# A helical minibinder against a Cytophagia thioredoxin

We start with an 82-residue minibinder that lays its first and third helices against a thioredoxin from Cytophagia. Every structure and outcome here comes from computation, and none has been checked by experiment.

Here is the target: MTPINTTPSTVLILFYQTVGIEQCAVFEQLKAQFSNQAKFIMVEVGHNPEVANSFEINTATLPTIVEINNGKETWRHMGAFETNDMIQHLAGFHGQDMMYA

And here is the starting design: MSRRSLRRIRRLFRRLRRLLRRLRRRSRKQGKSKRYRAQIRALMRKLRKLEKVIKKNSGNPEEYIRELRERIIQAIELMQQD

Structure prediction before any mutation:
Amino acid sequence: MTPINTTPSTVLILFYQTVGIEQCAVFEQLKAQFSNQAKFIMVEVGHNPEVANSFEINTATLPTIVEINNGKETWRHMGAFETNDMIQHLAGFHGQDMMYA
Amino acid sequence: MSRRSLRRIRRLFRRLRRLLRRLRRRSRKQGKSKRYRAQIRALMRKLRKLEKVIKKNSGNPEEYIRELRERIIQAIELMQQD
């Protein structure tokens, strides 16, 4: 039983539409690998327009990932993403301790 | 002190209020627990407190934006509990 919010945490929010199930699967894989380092939240834009608008999401650039550190946006990626690019980003964000697969 | 920051803060505030009202309605329809509904009420109380502070037009705009976004994330997490 580990407290989920015991340290300042990184939150990654995937904004997506109903299309692109493969991108959701990639995000879930990253969640499984990095859940002890960040929160992973998925937001379907059509059902949650208030949330998408709050983070200034442009529907023309979905899927979009937004990174939040202590409530402050530190990074965003617009468009399709690849697992390896996200792994490199997450490893670099947490410093020099990279994990190879 | 920026007119752009104040407009952004007001926009975030309105969106969070709308989100919490929607969550409150859904929690009644779905028969969510007293504890779940109390968490929504607690967020709404924090929002009202923040509204008073924002209306005084004092403090650091970046701190208000950060707090509003943290409350939005908490609301999303509540919405996805089930």
């Amino acid at each position: 039983m580990t407290p989920i919010n015991t340290t300042p945490s990184t939150v990654l929010i995937l904004f997506y539409q109903t299309v692109g199930i493969e991108q959701c699967a990639v995000f879930e894989q990253l969640k499984a690998q990095f859940s002890n380092q960040a929160k992973f939240i998925m937001v379907e834009v059509g059902h949650n327009p208030e949330v998408a608008n709050s983070f200034e999401i442009n529907t023309a650039t979905l899927p979009t990932i937004v990174e939040i550190n202590n409530g402050k946006e530190t990074w965003r990626h617009m468009g399709a993403f690849e697992t390896n690019d996200m792994i490199q980003h997450l490893a670099g964000f947490h410093g020099q301790d990279m994990m190879y697969a | 002190m920026s007119r752009r920051s104040l407009r952004r803060i007001r926009r975030l505030f309105r969106r969070l209020r709308r989100l919490l009202r929607r969550l409150r309605r859904r929690s009644r329809k779905q028969g969510k627990s007293k504890r779940y509904r109390a968490q929504i009420r607690a967020l709404m109380r924090k929002l009202r407190k923040l509204e008073k502070v924002i209306k005084k037009n004092s403090g650091n705009p970046e701190e208000y934006i950060r707090e509003l976004r943290e409350r939005i994330i908490q609301a999303i997490e509540l919405m996805q509990q089930d």

The binder's first helix runs along a target helix carrying Glu50, Asn53 and Ser54. Its third helix sets Ile73 and Ile76 against a hydrophobic patch, with polar side chains around them. Mutations are always in the binder, and each mutant is made from the best design so far, which we call the parent.

## Arg66 to Val, Glu77 to Arg

Arg66 rests on the target's Asn70 and Gly71, and Glu77 forms a salt bridge with target Lys39. Changing them to Val and Arg yields a binder predicted to grip far less firmly than the parent. No reliable pose emerges. Putting a positive charge beside that lysine is a plausible cause, though we can't separate the two mutations.

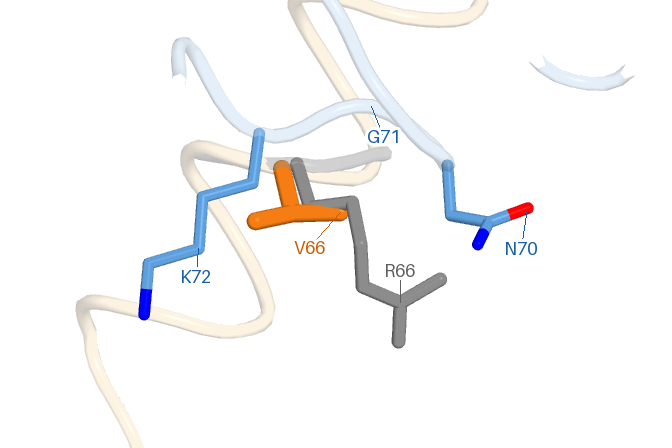
Arg66 to Val beside target Asn70, Gly71 and Lys72, with the old side chain gray, the new one orange and target residues blue. These views use one predicted model apiece and draw its polar contacts as dashes; some don't hold up in repeat predictions, and the text doesn't count them.

## Arg8 to His, Met79 to Tyr

Arg8 pairs with target Glu56, while Met79 only grazes target Asn48. Benchmarked against the parent, this mutant ranks far lower for predicted binding, and its placement is uncertain. Histidine is shorter and mostly neutral, so it probably gives up the salt bridge; the bulkier tyrosine may also contribute.

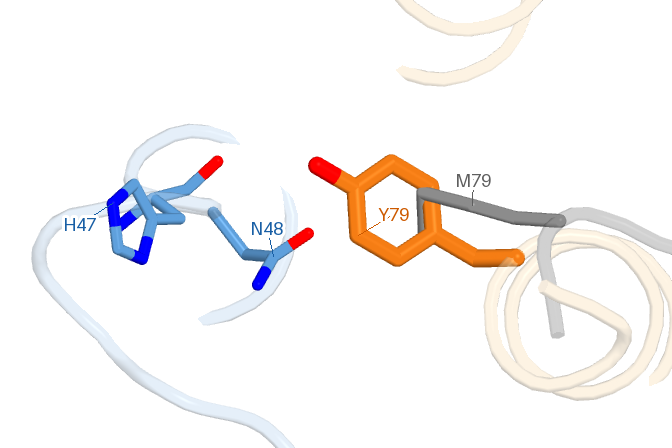
Met79 to Tyr near target His47 and Asn48.

## Leu23 to Val, Glu70 to Gln

Leu23 has no lasting contact with the target, and Glu70 lies against target Gly71. For this mutant, we'd expect stronger binding than the parent's, so both mutations carry forward.

Val23 still makes no steady contact, and Gln70 only brushes Gly71. Elsewhere, binder Ile72 reaches target Val51, and binder Arg15 gains target Glu50 while losing Ser54 and a hydrogen bond to Asn53. These mixed changes don't readily explain the gain.

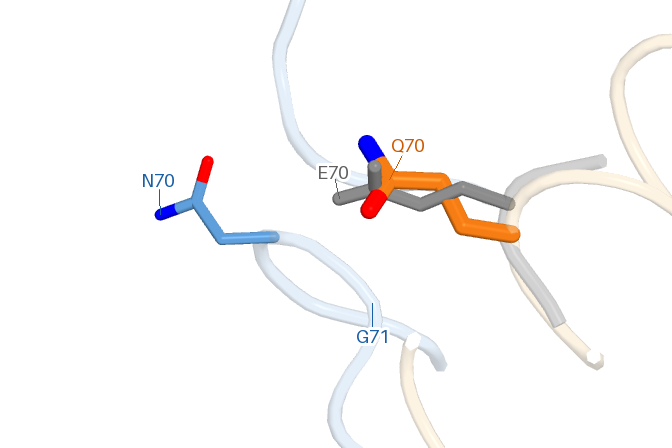
Glu70 to Gln beside target Asn70 and Gly71.

## Arg15 to Met, Arg69 to Ile

Arg15 now lies across target Glu50 and Asn53. Arg69 has several target partners: it hydrogen-bonds to the Ser54 backbone, leans on Phe55 and pairs with Glu73, though it also sits near the like charge of Arg76. Swapping in Met and Ile gives a binder with a much looser predicted grip and no dependable pose. Losing both arginines' polar groups may leave too little to position the helices.

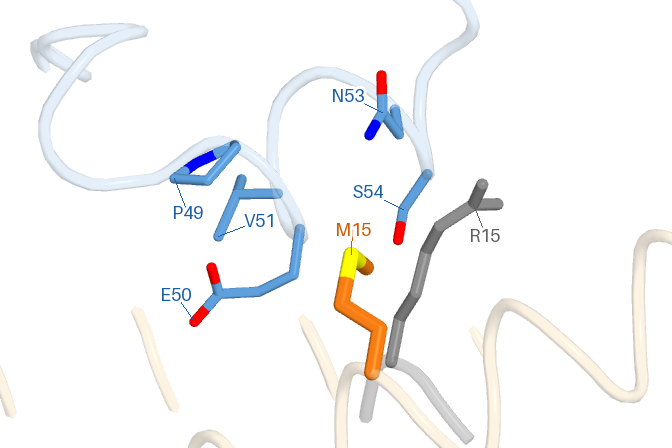
Arg15 to Met, laid onto the parent's pose, near target Glu50, Asn53 and Ser54.

## Arg69 to Glu, Glu77 to Asn

Both original residues make salt bridges, Arg69 with target Glu73 and Glu77 with target Lys39. Set against the parent, the mutant ranks far lower for computed binding. It can't be placed with confidence, perhaps because one charge pair turns repulsive just as the other disappears.

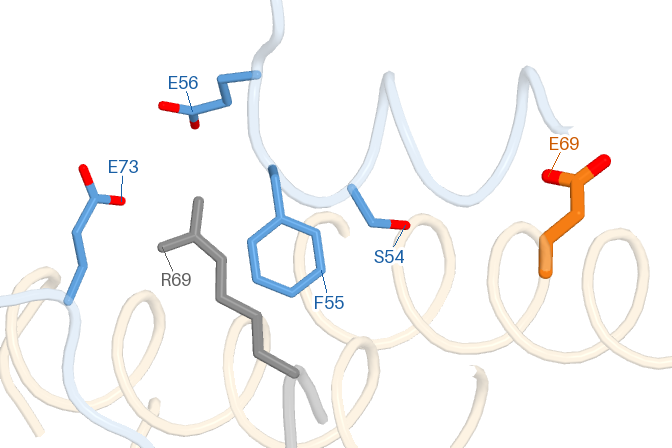
Arg69 to Glu, laid onto the parent's pose, near target Ser54, Phe55 and Glu73.

## Arg15 to Asn, Arg69 to Ile

We return to Arg15, on target Glu50 and Asn53, and Arg69, on target Ser54, Phe55 and Glu73. With Asn and Ile here, we'd expect far weaker binding than the parent's. There is no trustworthy pose to inspect; in this parent, the remaining contacts apparently can't compensate for the two arginines.

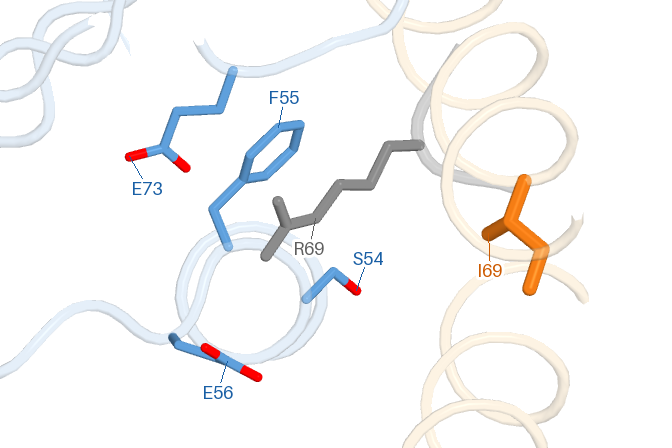
Arg69 to Ile, laid onto the parent's pose, near target Ser54, Phe55 and Glu73.

## Arg15 to Tyr, Leu19 to Tyr

Arg15 touches target Glu50 and Asn53, and one turn along, Leu19 skims target Glu50 and Val51. Two tyrosines yield a binder predicted to hold less firmly than the parent.

Tyr15 hydrogen-bonds to target Asn48 and sits on Glu50 and Val51, but Tyr19 finds no steady partner. Binder Arg22 loses its bonds to Asn48 and Glu50, and binder Arg69 loses its salt bridge. Those losses likely outweigh the new contacts.

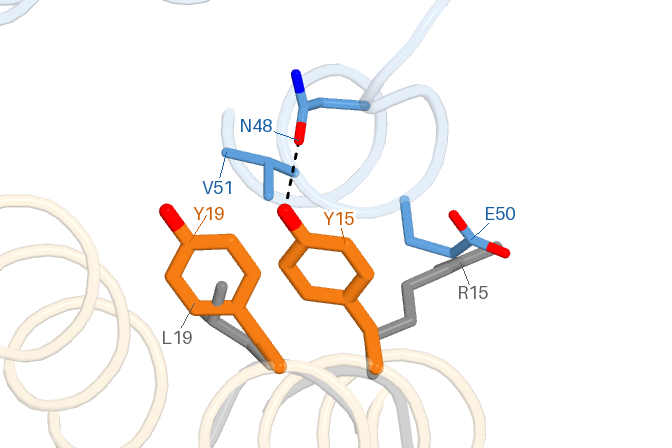
Arg15 to Tyr and Leu19 to Tyr near target Asn48, Glu50 and Val51, with the parent laid onto the new pose.

## Arg15 to Tyr, Arg69 to Glu

Again we replace the arginines that face target Glu50 and Glu73. Compared with the parent, this mutant ranks lower for predicted binding.

The pose shifts. Tyr15 contacts target Asn48, Glu50 and Val51, while Glu69 hydrogen-bonds to target Ser54 and touches Phe55. Binder Arg8 and Arg22 lose their salt bridges. Both Tyr15 mutants cost Arg22 its partners, which suggests that the two side chains compete for one site.

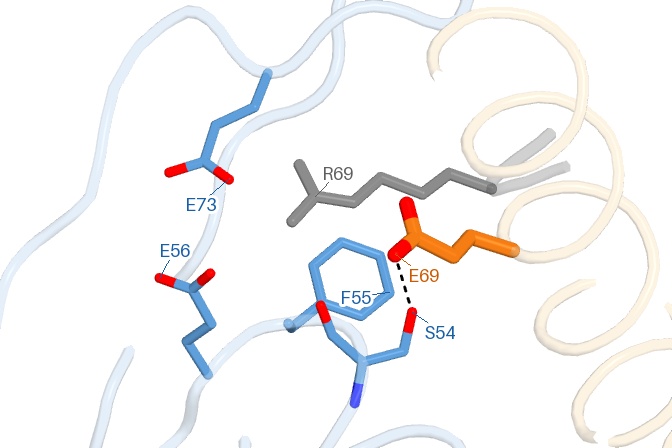
Arg69 to Glu beside target Ser54, Phe55 and Glu73.

## Arg69 to Asn, Glu77 to Asp

Arg69 spans target Ser54, Phe55 and Glu73, and Glu77 lies along target Lys39 and Ile41. With both shortened, we'd expect binding to be weaker than the parent's.

Asn69 keeps only Phe55. Asp77 preserves the Lys39 salt bridge but loses the packing, and binder Ile73 comes off Phe55. A new salt bridge from binder Glu62 to target Lys72 seems too little to make up for the reduced reach.

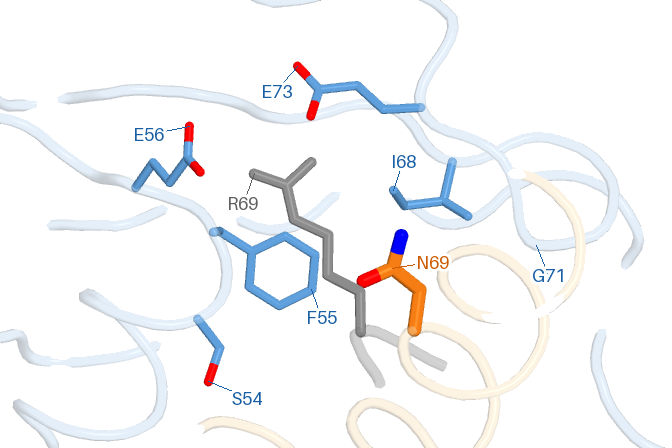
Arg69 to Asn near target Ser54, Phe55 and Glu73.

## Ile73 to Met, Ile76 to Val

Now the hydrophobic patch: Ile73 nestles among target Val11, Ile13, Phe55 and Ile68, and Ile76 covers target Val43 and Val51. Met and Val give a binder whose modelled grip is far weaker than the parent's, with no well-defined pose. Both replacements are hydrophobic, so shape probably matters at one or both positions.

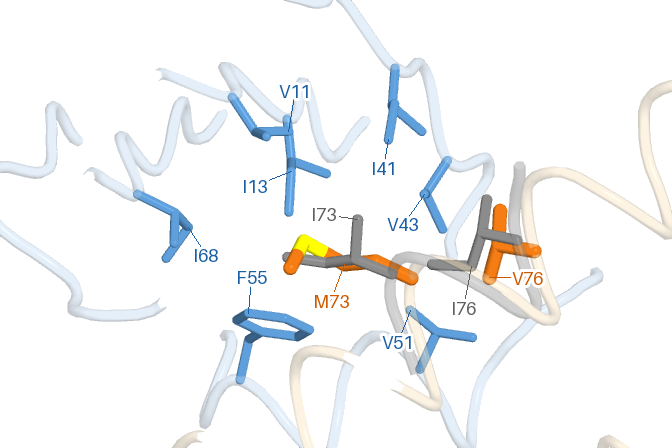
Ile73 to Met and Ile76 to Val among target Val11, Ile13, Val43, Val51, Phe55 and Ile68.

## Arg8 to Asp, Ile72 to Lys

Arg8 pairs with target Glu56, and Ile72 touches target Val51. Benchmarked against the parent, the mutant falls far lower in predicted binding.

Asp8 has no stable contact, while Lys72 hydrogen-bonds to target Ser54 and meets Phe55. The binder shifts, and its Leu12 and Arg15 lose their packing on the target helix. Repulsion from Glu56 and a new charge beside the hydrophobic patch could both contribute.

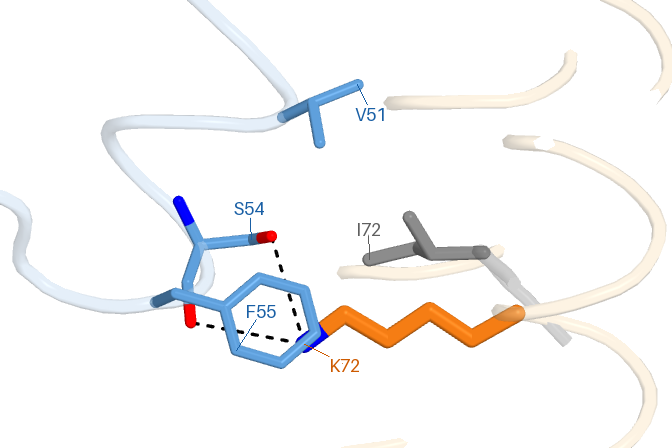
Ile72 to Lys near target Val51, Ser54 and Phe55.

## Arg15 to Lys, Arg22 to Lys

Arg15 rests on target Glu50 and Asn53; Arg22 pairs with Glu50 and hydrogen-bonds to target Asn48. For the double lysine mutant, we'd expect weaker binding than the parent's.

Lys15 lies on target Asn53 and Ser54, and Lys22 keeps the salt bridge without the hydrogen bond. Charge alone seems insufficient: arginine's broad tip can serve two partners more easily than lysine's.

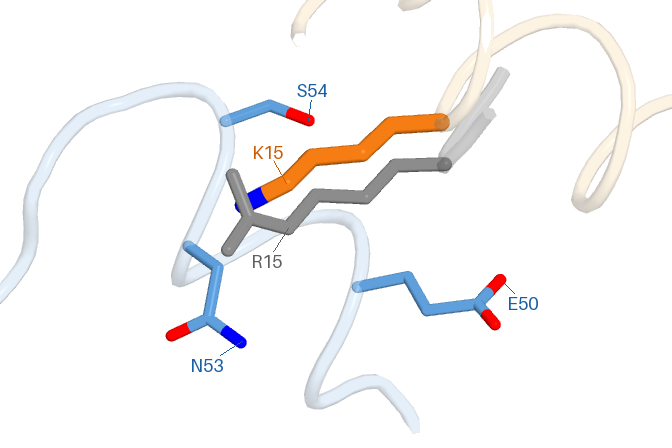
Arg15 to Lys beside target Glu50, Asn53 and Ser54.

## Leu19 to Trp, Ile76 to Lys

Leu19 just reaches target Glu50 and Val51, while Ile76 sits on target Val43 and Val51. These mutations yield a binder predicted to grip far less firmly than the parent, and its pose is unresolved. Burying a lysine against two valines is probably costly, and the tryptophan may be too large.

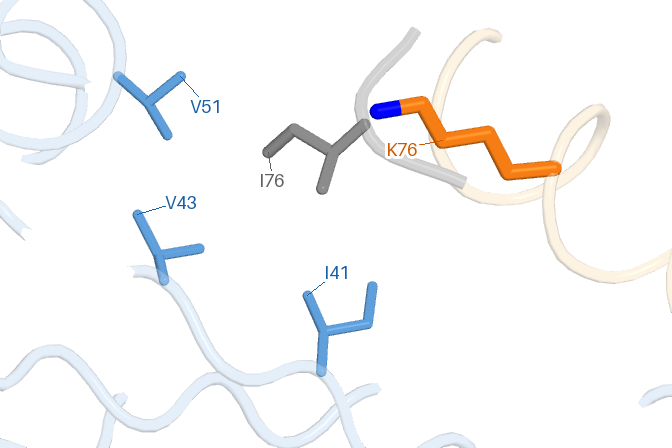
Ile76 to Lys, laid onto the parent's pose, near target Ile41, Val43 and Val51.

## Leu12 to Met, Ile73 to Phe

Leu12 leans on target Ser54, and Ile73 contacts target Val11, Ile13, Phe55 and Ile68. Next to the parent, this mutant ranks far lower for computed binding and finds no convincing placement. Both replacements of Ile73 fare alike, hinting that its branched shape fits the patch, although neither is tested alone.

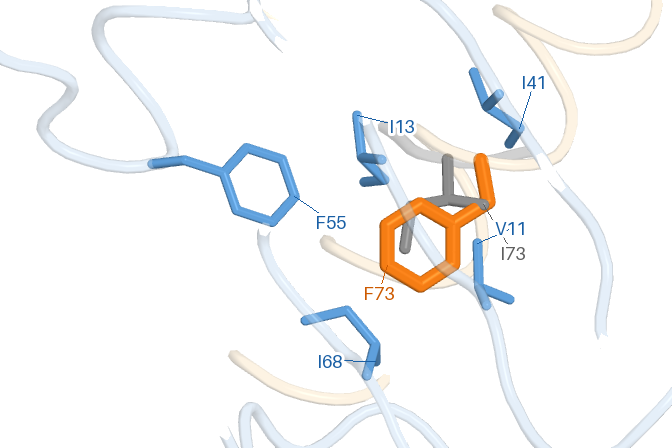
Ile73 to Phe among target Val11, Ile13, Phe55 and Ile68.

## Arg15 to Asn, Leu19 to Phe

Arg15 lies over target Glu50 and Asn53, and Leu19 makes only glancing contact with target Glu50 and Val51. For this mutant, we'd expect far stronger binding, and it becomes the parent.

Asn15 stays on Glu50 and hydrogen-bonds to target Asn53 and Ser54, while Phe19 settles onto Glu50 and Val51. Binder Arg11 gains a salt bridge with target Glu56, and binder Arg69 trades target Ser54 and Glu73 for the Gly71 backbone. The ring likely fills space that leucine leaves open, while the short amide suits its polar neighbours; we can't credit either alone.

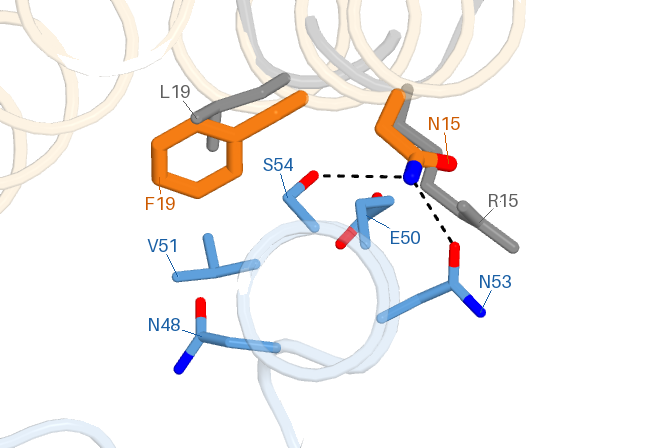
Arg15 to Asn and Leu19 to Phe near target Glu50, Val51, Asn53 and Ser54.

## Arg69 to Gln, Glu77 to Phe

Arg69 now contacts target Phe55 and Gly71, and Glu77 still pairs with target Lys39. Gln and Phe give a binder with a much weaker predicted hold than the parent's.

Gln69 only skims the surface. Phe77 lies against Lys39 and target Ile41 but cannot form a salt bridge. Losing that charge pair and the hydrogen bond to Gly71 probably explains the drop.

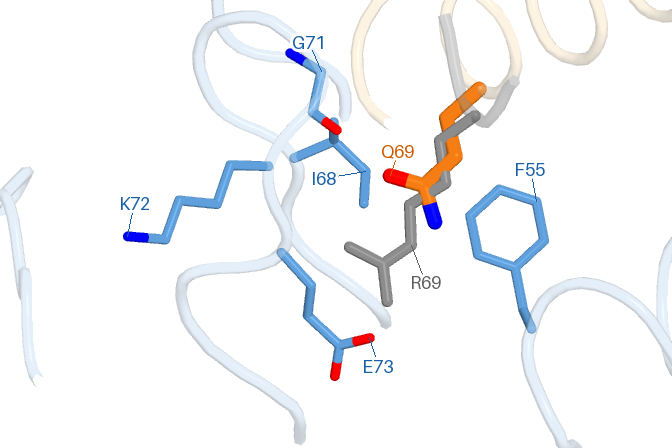
Arg69 to Gln near target Phe55, Gly71, Lys72 and Glu73.

## Arg66 to Ala, Arg69 to Ile

Arg66 rests on target Asn70 and Gly71; Arg69 touches target Phe55 and hydrogen-bonds to the Gly71 backbone. Benchmarked against the parent, this mutant ranks higher for predicted binding, and both mutations carry forward.

Ala66 stays against Gly71, and Ile69 contacts target Phe55, Ile68 and Gly71, plausibly extending the hydrophobic interface. Recall that Asn15 with Ile69 fares very poorly in an earlier parent. Here they are joined by Phe19 and Ala66, so their value appears to depend on one or both of those residues.

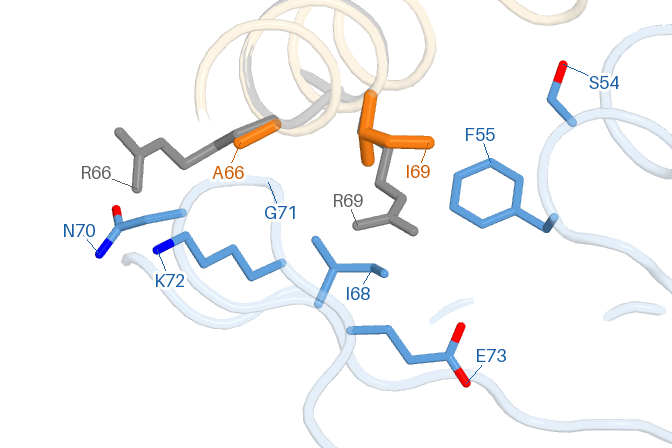
Arg69 to Ile and Arg66 to Ala near target Phe55, Ile68, Asn70 and Gly71.

## Phe19 to Arg, Gln80 to Tyr

Phe19 covers target Glu50 and Val51, and Gln80 hydrogen-bonds to the backbone of target Met42. With Arg and Tyr, we'd expect binding far weaker than the parent's. No reliable pose appears. Although arginine could pair with Glu50, losing the ring's packing, the backbone bond or both probably costs more.

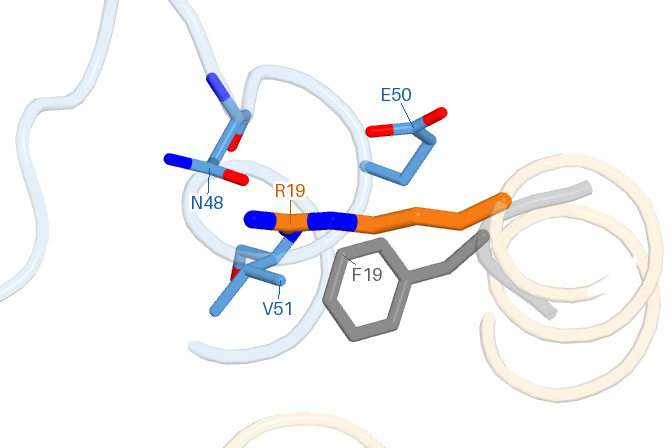
Phe19 to Arg, laid onto the parent's pose, near target Asn48, Glu50 and Val51.

## What this target wants

The best design carries Arg15 to Asn, Leu19 to Phe, Leu23 to Val, Arg66 to Ala, Arg69 to Ile and Glu70 to Gln. Its interface is confidently modelled, and its predicted binding is far better than the starting design's.

Here is its sequence: MSRRSLRRIRRLFRNLRRFLRRVRRRSRKQGKSKRYRAQIRALMRKLRKLEKVIKKNSGNPEEYIAELIQRIIQAIELMQQD

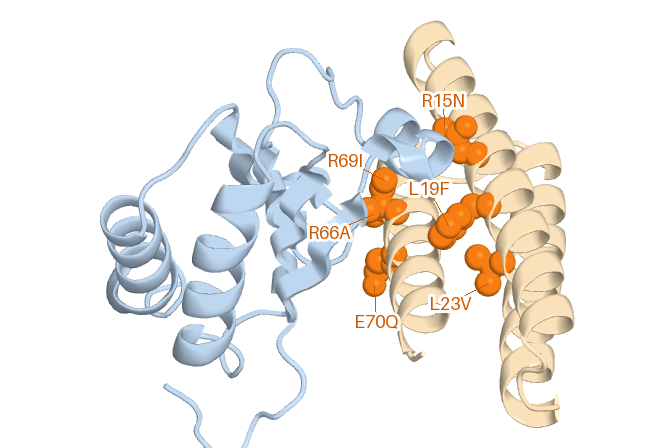
The final complex, with the target pale blue, the binder pale orange and side chains that differ from the start as orange spheres.

Because the mutations come in pairs, lessons about single positions are inferences. On the binder's third helix, the predictions favor isoleucines at 73 and 76, over target Val11, Ile13, Ile68, Val43 and Val51. Beside them, they favor Glu77 for target Lys39 and Gln80 for the target's Met42 backbone. With Asn15 and Phe19 in place, they also favor hydrophobic Ile69 on target Phe55, together with a small Ala66.

On the first helix, the predictions favor a short hydrogen-bonding Asn15 for target Asn53 and Ser54, paired with a nonpolar ring, Phe19, over target Glu50 and Val51. Arginines flank them, with Arg11 reaching target Glu56 and Arg22 reaching target Asn48 and Glu50.

The predictions argue against reshaping binder Ile73 or Ile76, putting lysine at 72 or 76, removing the acid at 77, placing tyrosine at 15, or using Tyr, Trp or Arg at 19. They favor a closely fitted hydrophobic centre, bordered by polar side chains of the right length and charge.